An arginine stands on a strand of ferrous iron transport protein A from Bacillota, offering a binder both a positive charge and a long stem to rest against. Beside it runs a loop bearing proline and leucine.

Our target is: MEGNLDREPETATLSDLRLGQTGVMRSVNATGMVRNRLLDLGFLPGTRVTAVRRAPLGDPTAYRVRGAVLALRHEDASRVIAEPIPDLHMEAKQC

We start from this 89-residue minibinder: MEILFIKEYKNKGVTIKVQAVQEGETIALWLDIKKKKGKLDFSSFRVKTKDGKTIMAYFFGVGKRAYPFIEVASLEDAEAAIKQLLELQ

Here is the predicted structure of the unmutated complex.
């Protein structure tokens, strides 16, 4: 019943966030200890995560989650499904 | 942003790759810690600076690998942090 217009390519991850961009966590594409550690650190569905800094060699990236800043390598960040949210600040010019 | 150094340190089965970057008045340390044996589960640690302050670092670690990110005030503090991390047992 699904599959008509339900494309899987919309599966953005934390690794797709640009610096300064915030995403809303949807799920963790991992199992076992990796999954448990990500959940323990606050990567839970509905949580906002912002990419804030990137190492000079391009990896890892630091993310702000629930007030903490945590670095994740691309490999790990790509396992965290998150939907980028539009930057509501784009209307700041009107304020 | 100015890259100060990128260097690897080794001590008894602990390897730390460091990217140190000057960012304004602070130095950002991007740490990639790998243990040959044992585990680096989720944890935090405290790093003591030369002037007696404590910096709390949180990190993601699973199995034998962790990637702490911390900011320190000086190269002296960066070296102290790296030394303390190399001595984790």
């Amino acid at each position: 019943m699904e599959g008509n217009l339900d494309r899987e390519p919309e599966t953005a991850t934390l690794s797709d966030l640009r610096l300064g961009q915030t995403g809303v966590m949807r799920s963790v594409n991992a199992t076992g200890m990796v999954r448990n550690r990500l959940l323990d650190l606050g990567f839970l569905p509905g949580t906002r995560v912002t990419a804030v800094r990137r190492a000079p060699l391009g990896d890892p990236t630091a993310y702000r989650v629930r007030g903490a800043v945590l670095a994740l390598r691309h490999e790990d960040a790509s396992r965290v499904i998150a939907e980028p949210i539009p930057d509501l600040h784009m209307e700041a010019k009107q304020c | 942003m100015e890259i100060l150094f990128i260097k690897e340190y080794k001590n008894k089965g602990v390897t730390i790759k460091v990217q140190a970057v000057q960012e304004g008045e602070t130095i950002a340390l991007w740490l990639d810690i790998k243990k040959k044996k044992g585990k680096l589960d989720f944890s935090s640690f405290r790093v003591k600076t030369k002037d007696g302050k404590t910096i709390m670092a949180y990190f993601f670690g699973v199995g034998k690998r962790a990637y702490p990110f911390i900011e320190v005030a000086s190269l002296e503090d960066a070296e102290a942090a790296i030394k303390q991390l190399l001595e984790l047992q």

Every structure and binding effect here is computed, and none is measured.

That arginine, target Arg53, initially pairs with binder Glu23 and Glu71. Each round makes changes to the current lead, the best binder so far.

We begin with Ile3→Val, Ile6→Val and Glu23→Asp. The isoleucines touch target Pro56 and Leu57, respectively, and the glutamate pairs with Arg53. The variant ties in silico, so the starting design stays. The salt bridge survives, while the shorter valines largely withdraw from the target's loop, apparently at little net cost.

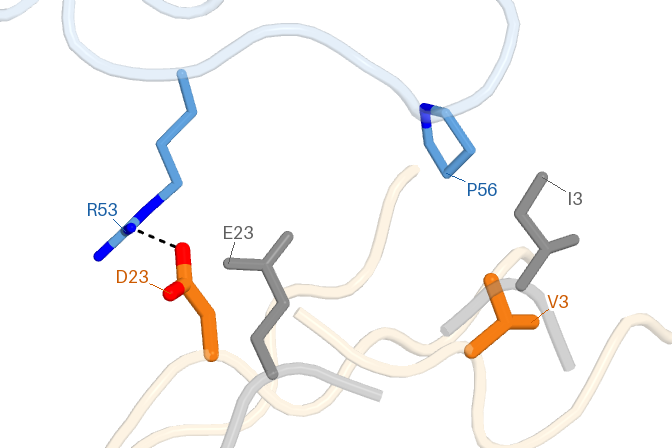
Glu23→Asp and Ile3→Val near target Arg53 and Pro56, with old side chains gray, new ones orange and target residues blue. Here and below, any dashes link polar atoms that lie close in one sampled model; the text goes by what most predictions agree on, which may be fewer bonds.

Next, Tyr67→Met replaces a loop residue resting on target Arg73. The modelled interaction holds steady, and the tyrosine stays. Methionine keeps that contact and reaches target Pro60, to no evident benefit.

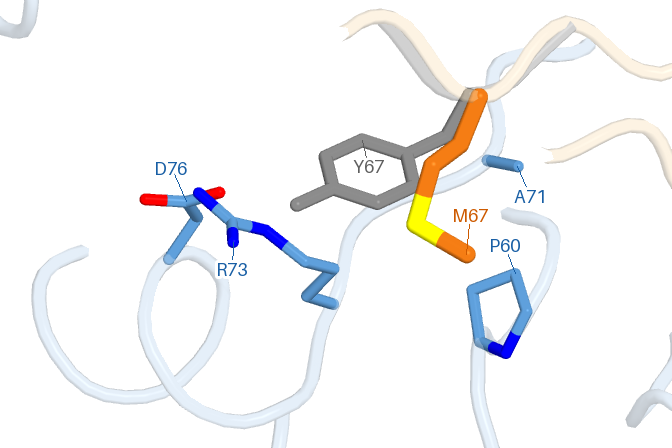
Tyr67→Met beside target Pro60 and Arg73.

Now Glu23→Asp comes alone, shortening a strand residue paired with target Arg53. By the score it is level, and it is not kept. Aspartate forms the same bridge, suggesting that either length will do.

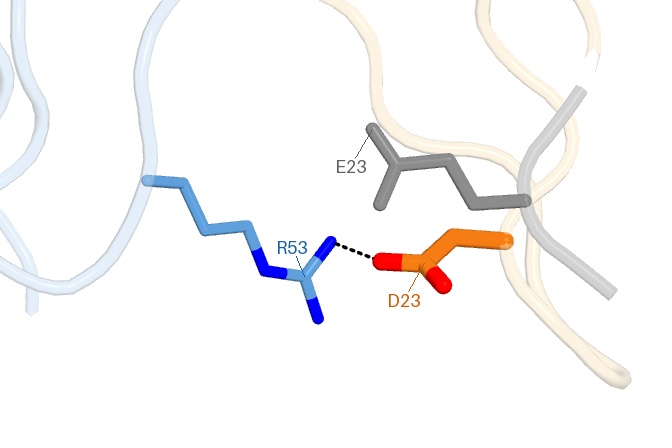
Glu23→Asp opposite target Arg53.

Round four combines Trp30→Phe, Tyr58→His and Gly61→Ala. The tryptophan, on a strand, covers target Arg53 to Ala55, Pro60 to Ala62, and Ala71; the other two only graze the target. This design outperforms the start in silico and becomes the current lead. Phenylalanine covers most of the same patch, histidine meets target Ala68, and binder Phe69 gains target Ala62. A smaller ring may let the strands settle together, though no single change can claim the credit.

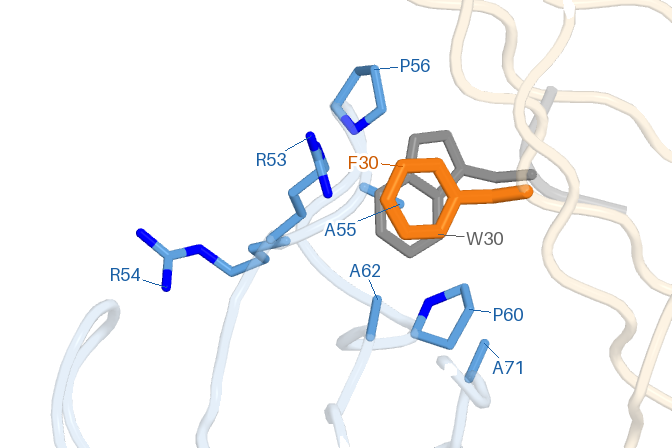
Trp30→Phe over target Arg53, Ala55, Pro60 and Ala62.

Then come Glu23→Lys, Lys39→Met and Ala61→Gly. Here the glutamate leans on target Arg53, the lysine has no lasting partner, and the alanine brushes target Arg37. The computed result is a draw, and the current lead stands. Glycine's backbone hydrogen-bonds to Arg37, perhaps offsetting the positive charge now placed beside Arg53.

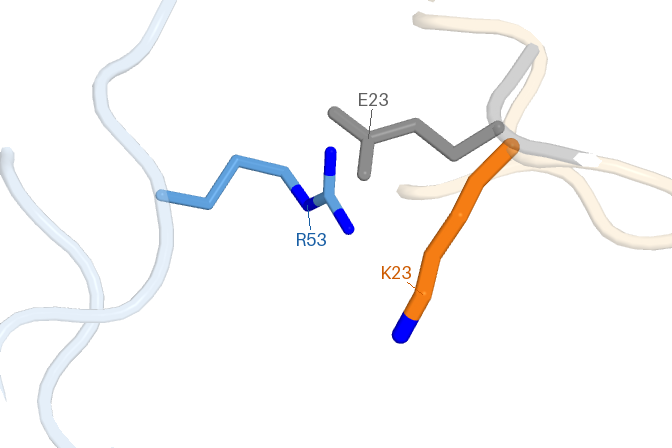
Glu23→Lys next to target Arg53.

Ser43→Asp alters a loop residue that skims Leu41 on a target helix. The modelled interaction is about as strong, so serine remains. Aspartate sits more fully against the leucine, but a charged group probably gains little from a greasy neighbor.

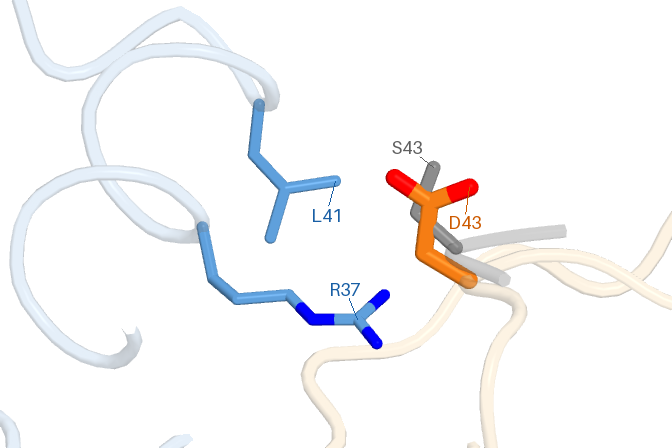
Ser43→Asp near target Arg37 and Leu41.

With Tyr67→Asn we return to the ring lying against target Arg73. The variant is superior by the score and takes over as current lead. Asparagine hydrogen-bonds to that arginine, and binder Arg65 now rests on it too. A compact polar group seems to suit this charged spot.

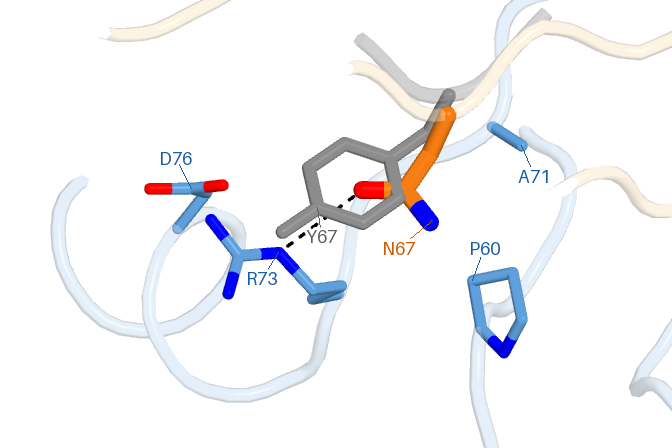
Tyr67→Asn facing target Arg73 and Asp76.

Lys39→Pro changes a loop position with no persistent target contact. Little moves in silico, and lysine stays. Proline finds no partner either, which probably explains the indifference.

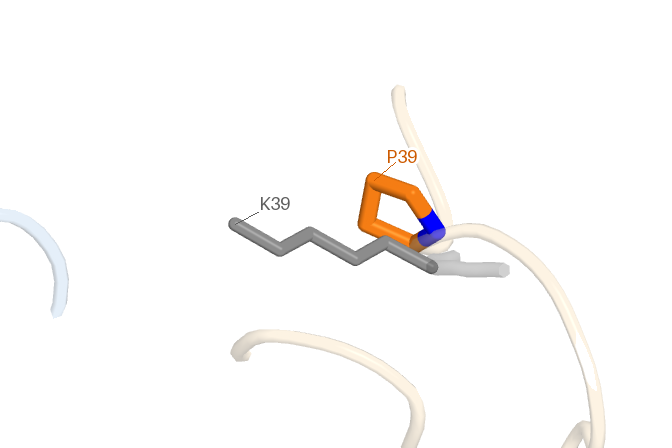
Lys39→Pro, with no target residue near enough to draw.

Asn67→Asp puts a charge on the binder's hydrogen-bond partner for target Arg73. It matches the current lead by the score without replacing it. Aspartate forms a salt bridge to Arg73 but also approaches target Asp76, so repulsion may cancel the attraction, despite new bridges nearby.

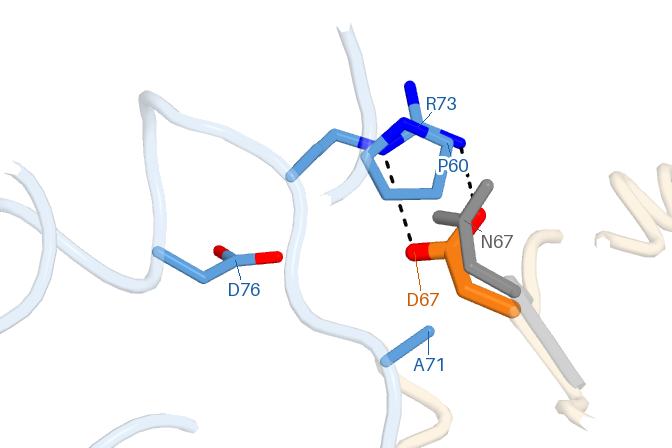
Asn67→Asp with target Arg73 and Asp76.

Round ten makes Phe69→Asn, on a strand where the ring lies against target Ala62 and Val69. The modelled interaction gets weaker, and the change is dropped. Asparagine hardly reaches those residues, probably leaving a hydrophobic patch poorly covered.

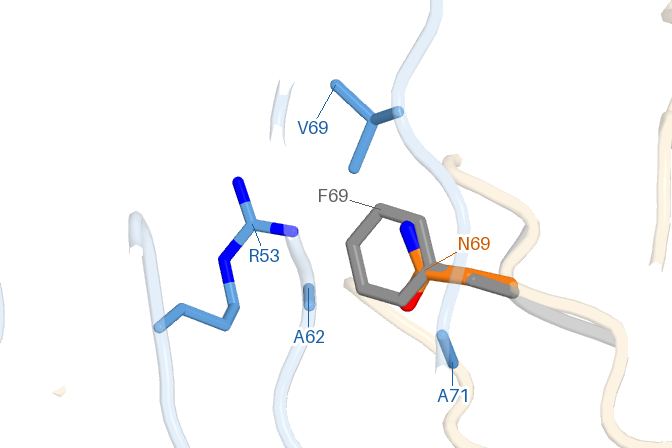
Phe69→Asn across from target Ala62, Val69 and Ala71.

Lys17→Arg swaps a strand residue at the fringe of target Leu57. The designs are comparable in silico, so lysine is retained. Arginine remains just as peripheral, apparently adding nothing.

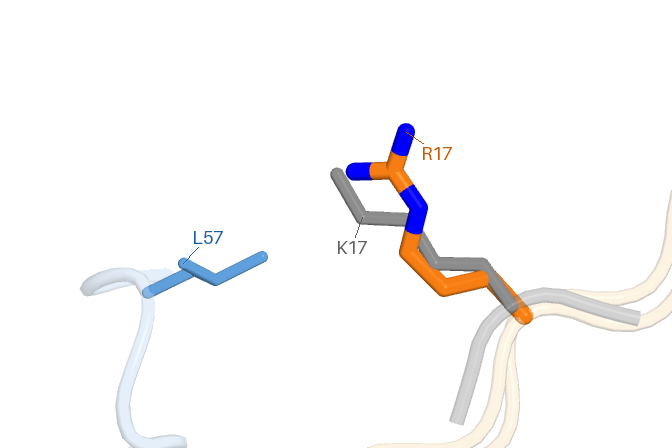
Lys17→Arg near target Leu57.

Now take Gln19→Val, Phe59→Met and Arg65→Glu together. The glutamine reaches from a strand to touch target Pro56 and Leu57 and hydrogen-bond to the backbone of Leu57 and Asp59. The phenylalanine grazes target Leu41 and Leu70, and the arginine lies against target Arg73. The variant is far inferior by the score and is discarded. Glutamate pairs with Arg73, but valine cannot make those hydrogen bonds, and binder Ile6 and Phe30 lose contacts with the same target loop. Losing glutamine's hold is a plausible cause, though it is not tested alone.

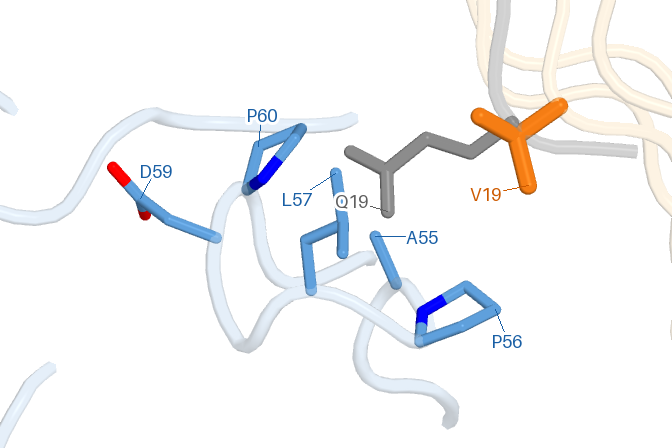
Gln19→Val beside target Pro56, Leu57 and Asp59.

Next are Ile6→Ala, Glu23→Asp and Phe60→Leu. The first two positions contact target Leu57 and Arg53, while the loop phenylalanine nestles among target Arg37, Leu38, Leu41, Leu72 and Asp76. The modelled interaction is essentially unchanged, and so the current lead stays. Alanine gives up Leu57 and leucine gives up Leu41, but new hydrogen bonds from binder Ser43 and Phe59 to target Arg37 may compensate.

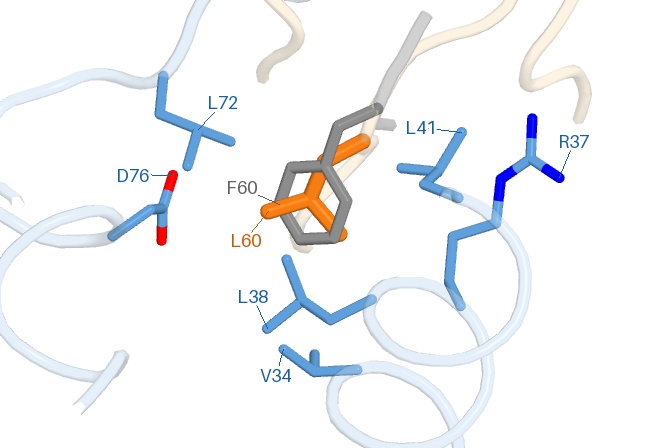
Phe60→Leu among target Arg37, Leu38, Leu41 and Leu72.

Round fourteen brings Lys39→Pro, Arg65→Pro and Phe69→Met. The lysine is unengaged, the arginine touches target Arg73, and the ring covers target Ala62 and Val69. This combination underperforms heavily in silico and is set aside. Binder Pro65 makes a backbone hydrogen bond to Arg73, while methionine trades Ala62 for target Arg53. Since Lys39→Pro was neutral alone, suspicion falls on the lost ring, a loop stiffened at position 65, or both.

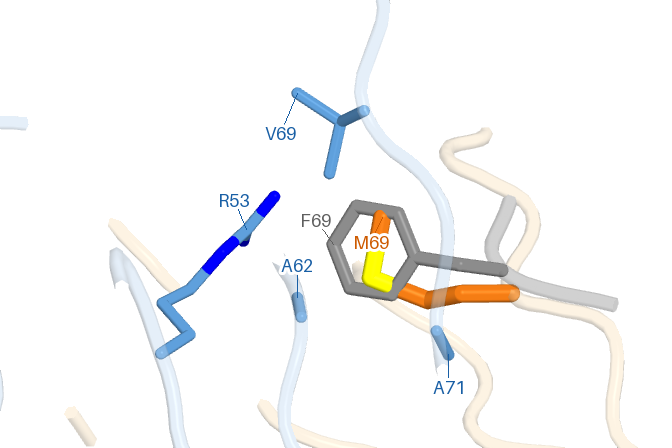
Phe69→Met near target Arg53, Ala62 and Val69.

Phe69→Tyr adds a hydroxyl to that same ring over target Ala62 and Val69. The modelled interaction gets stronger, giving us a new current lead. Tyrosine preserves the packing and hydrogen-bonds to target Arg53, so it probably serves both the hydrophobic patch and its polar rim.

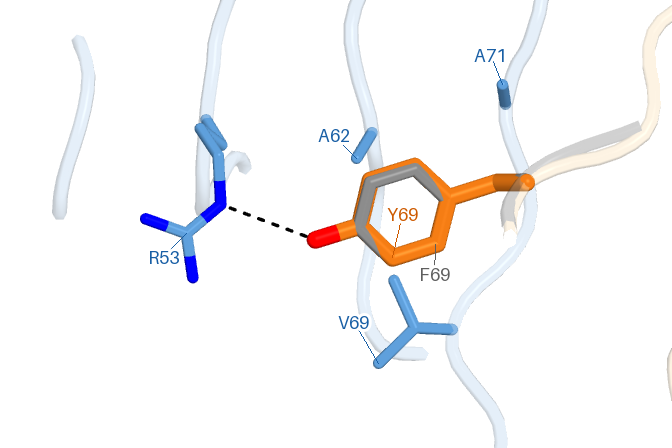
Phe69→Tyr near target Arg53, Ala62 and Val69.

Ile3→Thr, Ala28→Ile and Asp32→Glu all fall on strands. The isoleucine touches target Pro56, while the alanine and aspartate scarcely reach target Arg53 and Arg73, respectively. The trio outperforms the current lead in silico and is carried forward. Threonine keeps Pro56, the new isoleucine rests on Arg53, and glutamate bridges to Arg73, although binder Asn67 loses its hydrogen bond. Longer reach may explain the gain, but we cannot separate the contributions.

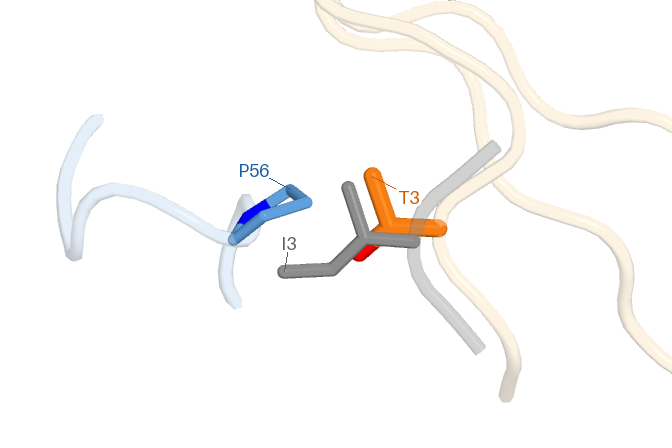
Ile3→Thr beside target Pro56.

Leu40→Ile, Phe59→Leu and Pro68→Ala all fall in loops, and of these only the phenylalanine even brushes the target, at Leu41. By the score it is a tie, and none is adopted. The replacements make glancing contact at most, which may be why they matter little.

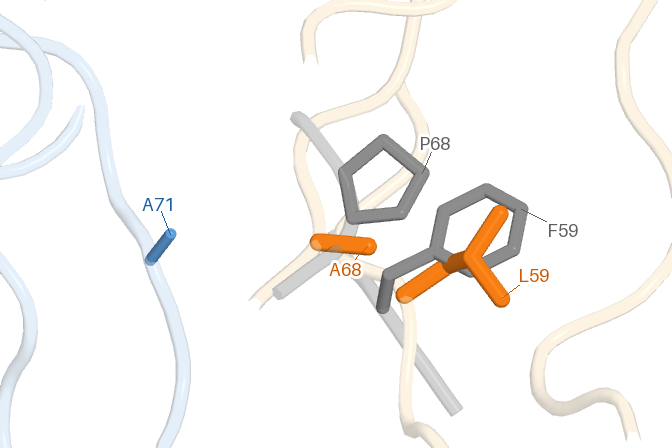
Phe59→Leu and Pro68→Ala with target Ala71.

Consider Gln19→Arg, Glu23→Leu and Glu32→Gln. The glutamine bonds to the target backbone at Leu57 and Asp59, and the glutamates pair with target Arg53 and Arg73. The variant underperforms by a wide margin in silico and is rejected. Its placement on the target is too uncertain to read contacts from. Removing acids and adding a positive charge opposite arginines may be responsible, as may losing the glutamine.

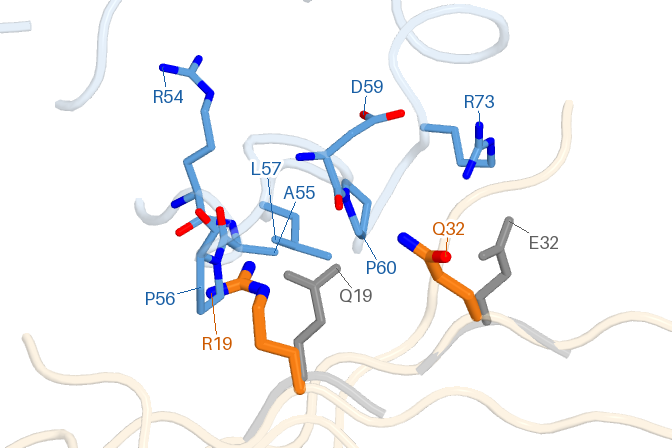
Gln19→Arg and Glu32→Gln, overlaid on the earlier design's pose, near target Leu57, Asp59 and Arg73.

The best design overall is therefore the one from round sixteen, far superior to the start by the score and with a confidently predicted interface. It carries Ile3→Thr, Ala28→Ile, Trp30→Phe, Asp32→Glu, Tyr58→His, Gly61→Ala, Tyr67→Asn and Phe69→Tyr.

Its sequence is: METLFIKEYKNKGVTIKVQAVQEGETIILFLEIKKKKGKLDFSSFRVKTKDGKTIMAHFFAVGKRANPYIEVASLEDAEAAIKQLLELQ

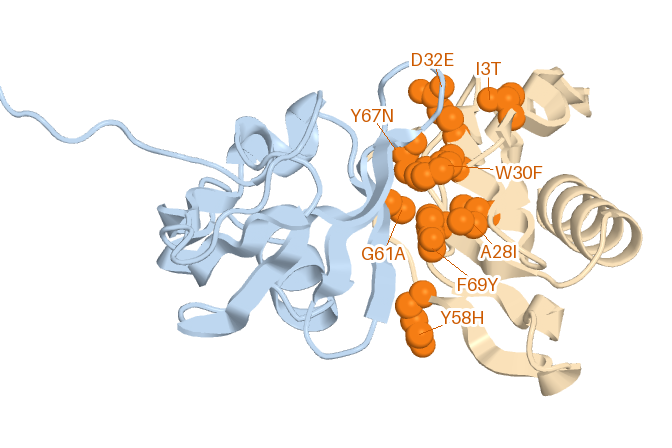
The final complex, with the target pale blue, the binder pale orange and side chains that differ from the start as orange spheres.

So what does this target want? At the center, the predictions favor aromatic rings: binder Phe30 across the target's strands, and Tyr69 covering target Ala62 and Val69 while bonding to Arg53. They favor a hydrophobic residue at binder position 60, against target Leu38 and Leu72, and apparently glutamine at 19, to hold the backbone of the target's loop.

Around target Arg53, the favored design places Ile28, Glu23 and Glu71, though position 23 is tolerant and 71 is untested. At target Arg73, it offers Glu32 and a small polar residue at 67.

The predictions argue against a small polar residue at binder position 69 and, less certainly, against replacing Gln19, putting proline at 65, or removing the acids at 23 and 32 together. Changes at peripheral positions such as 17 and 39 bring no predicted gain.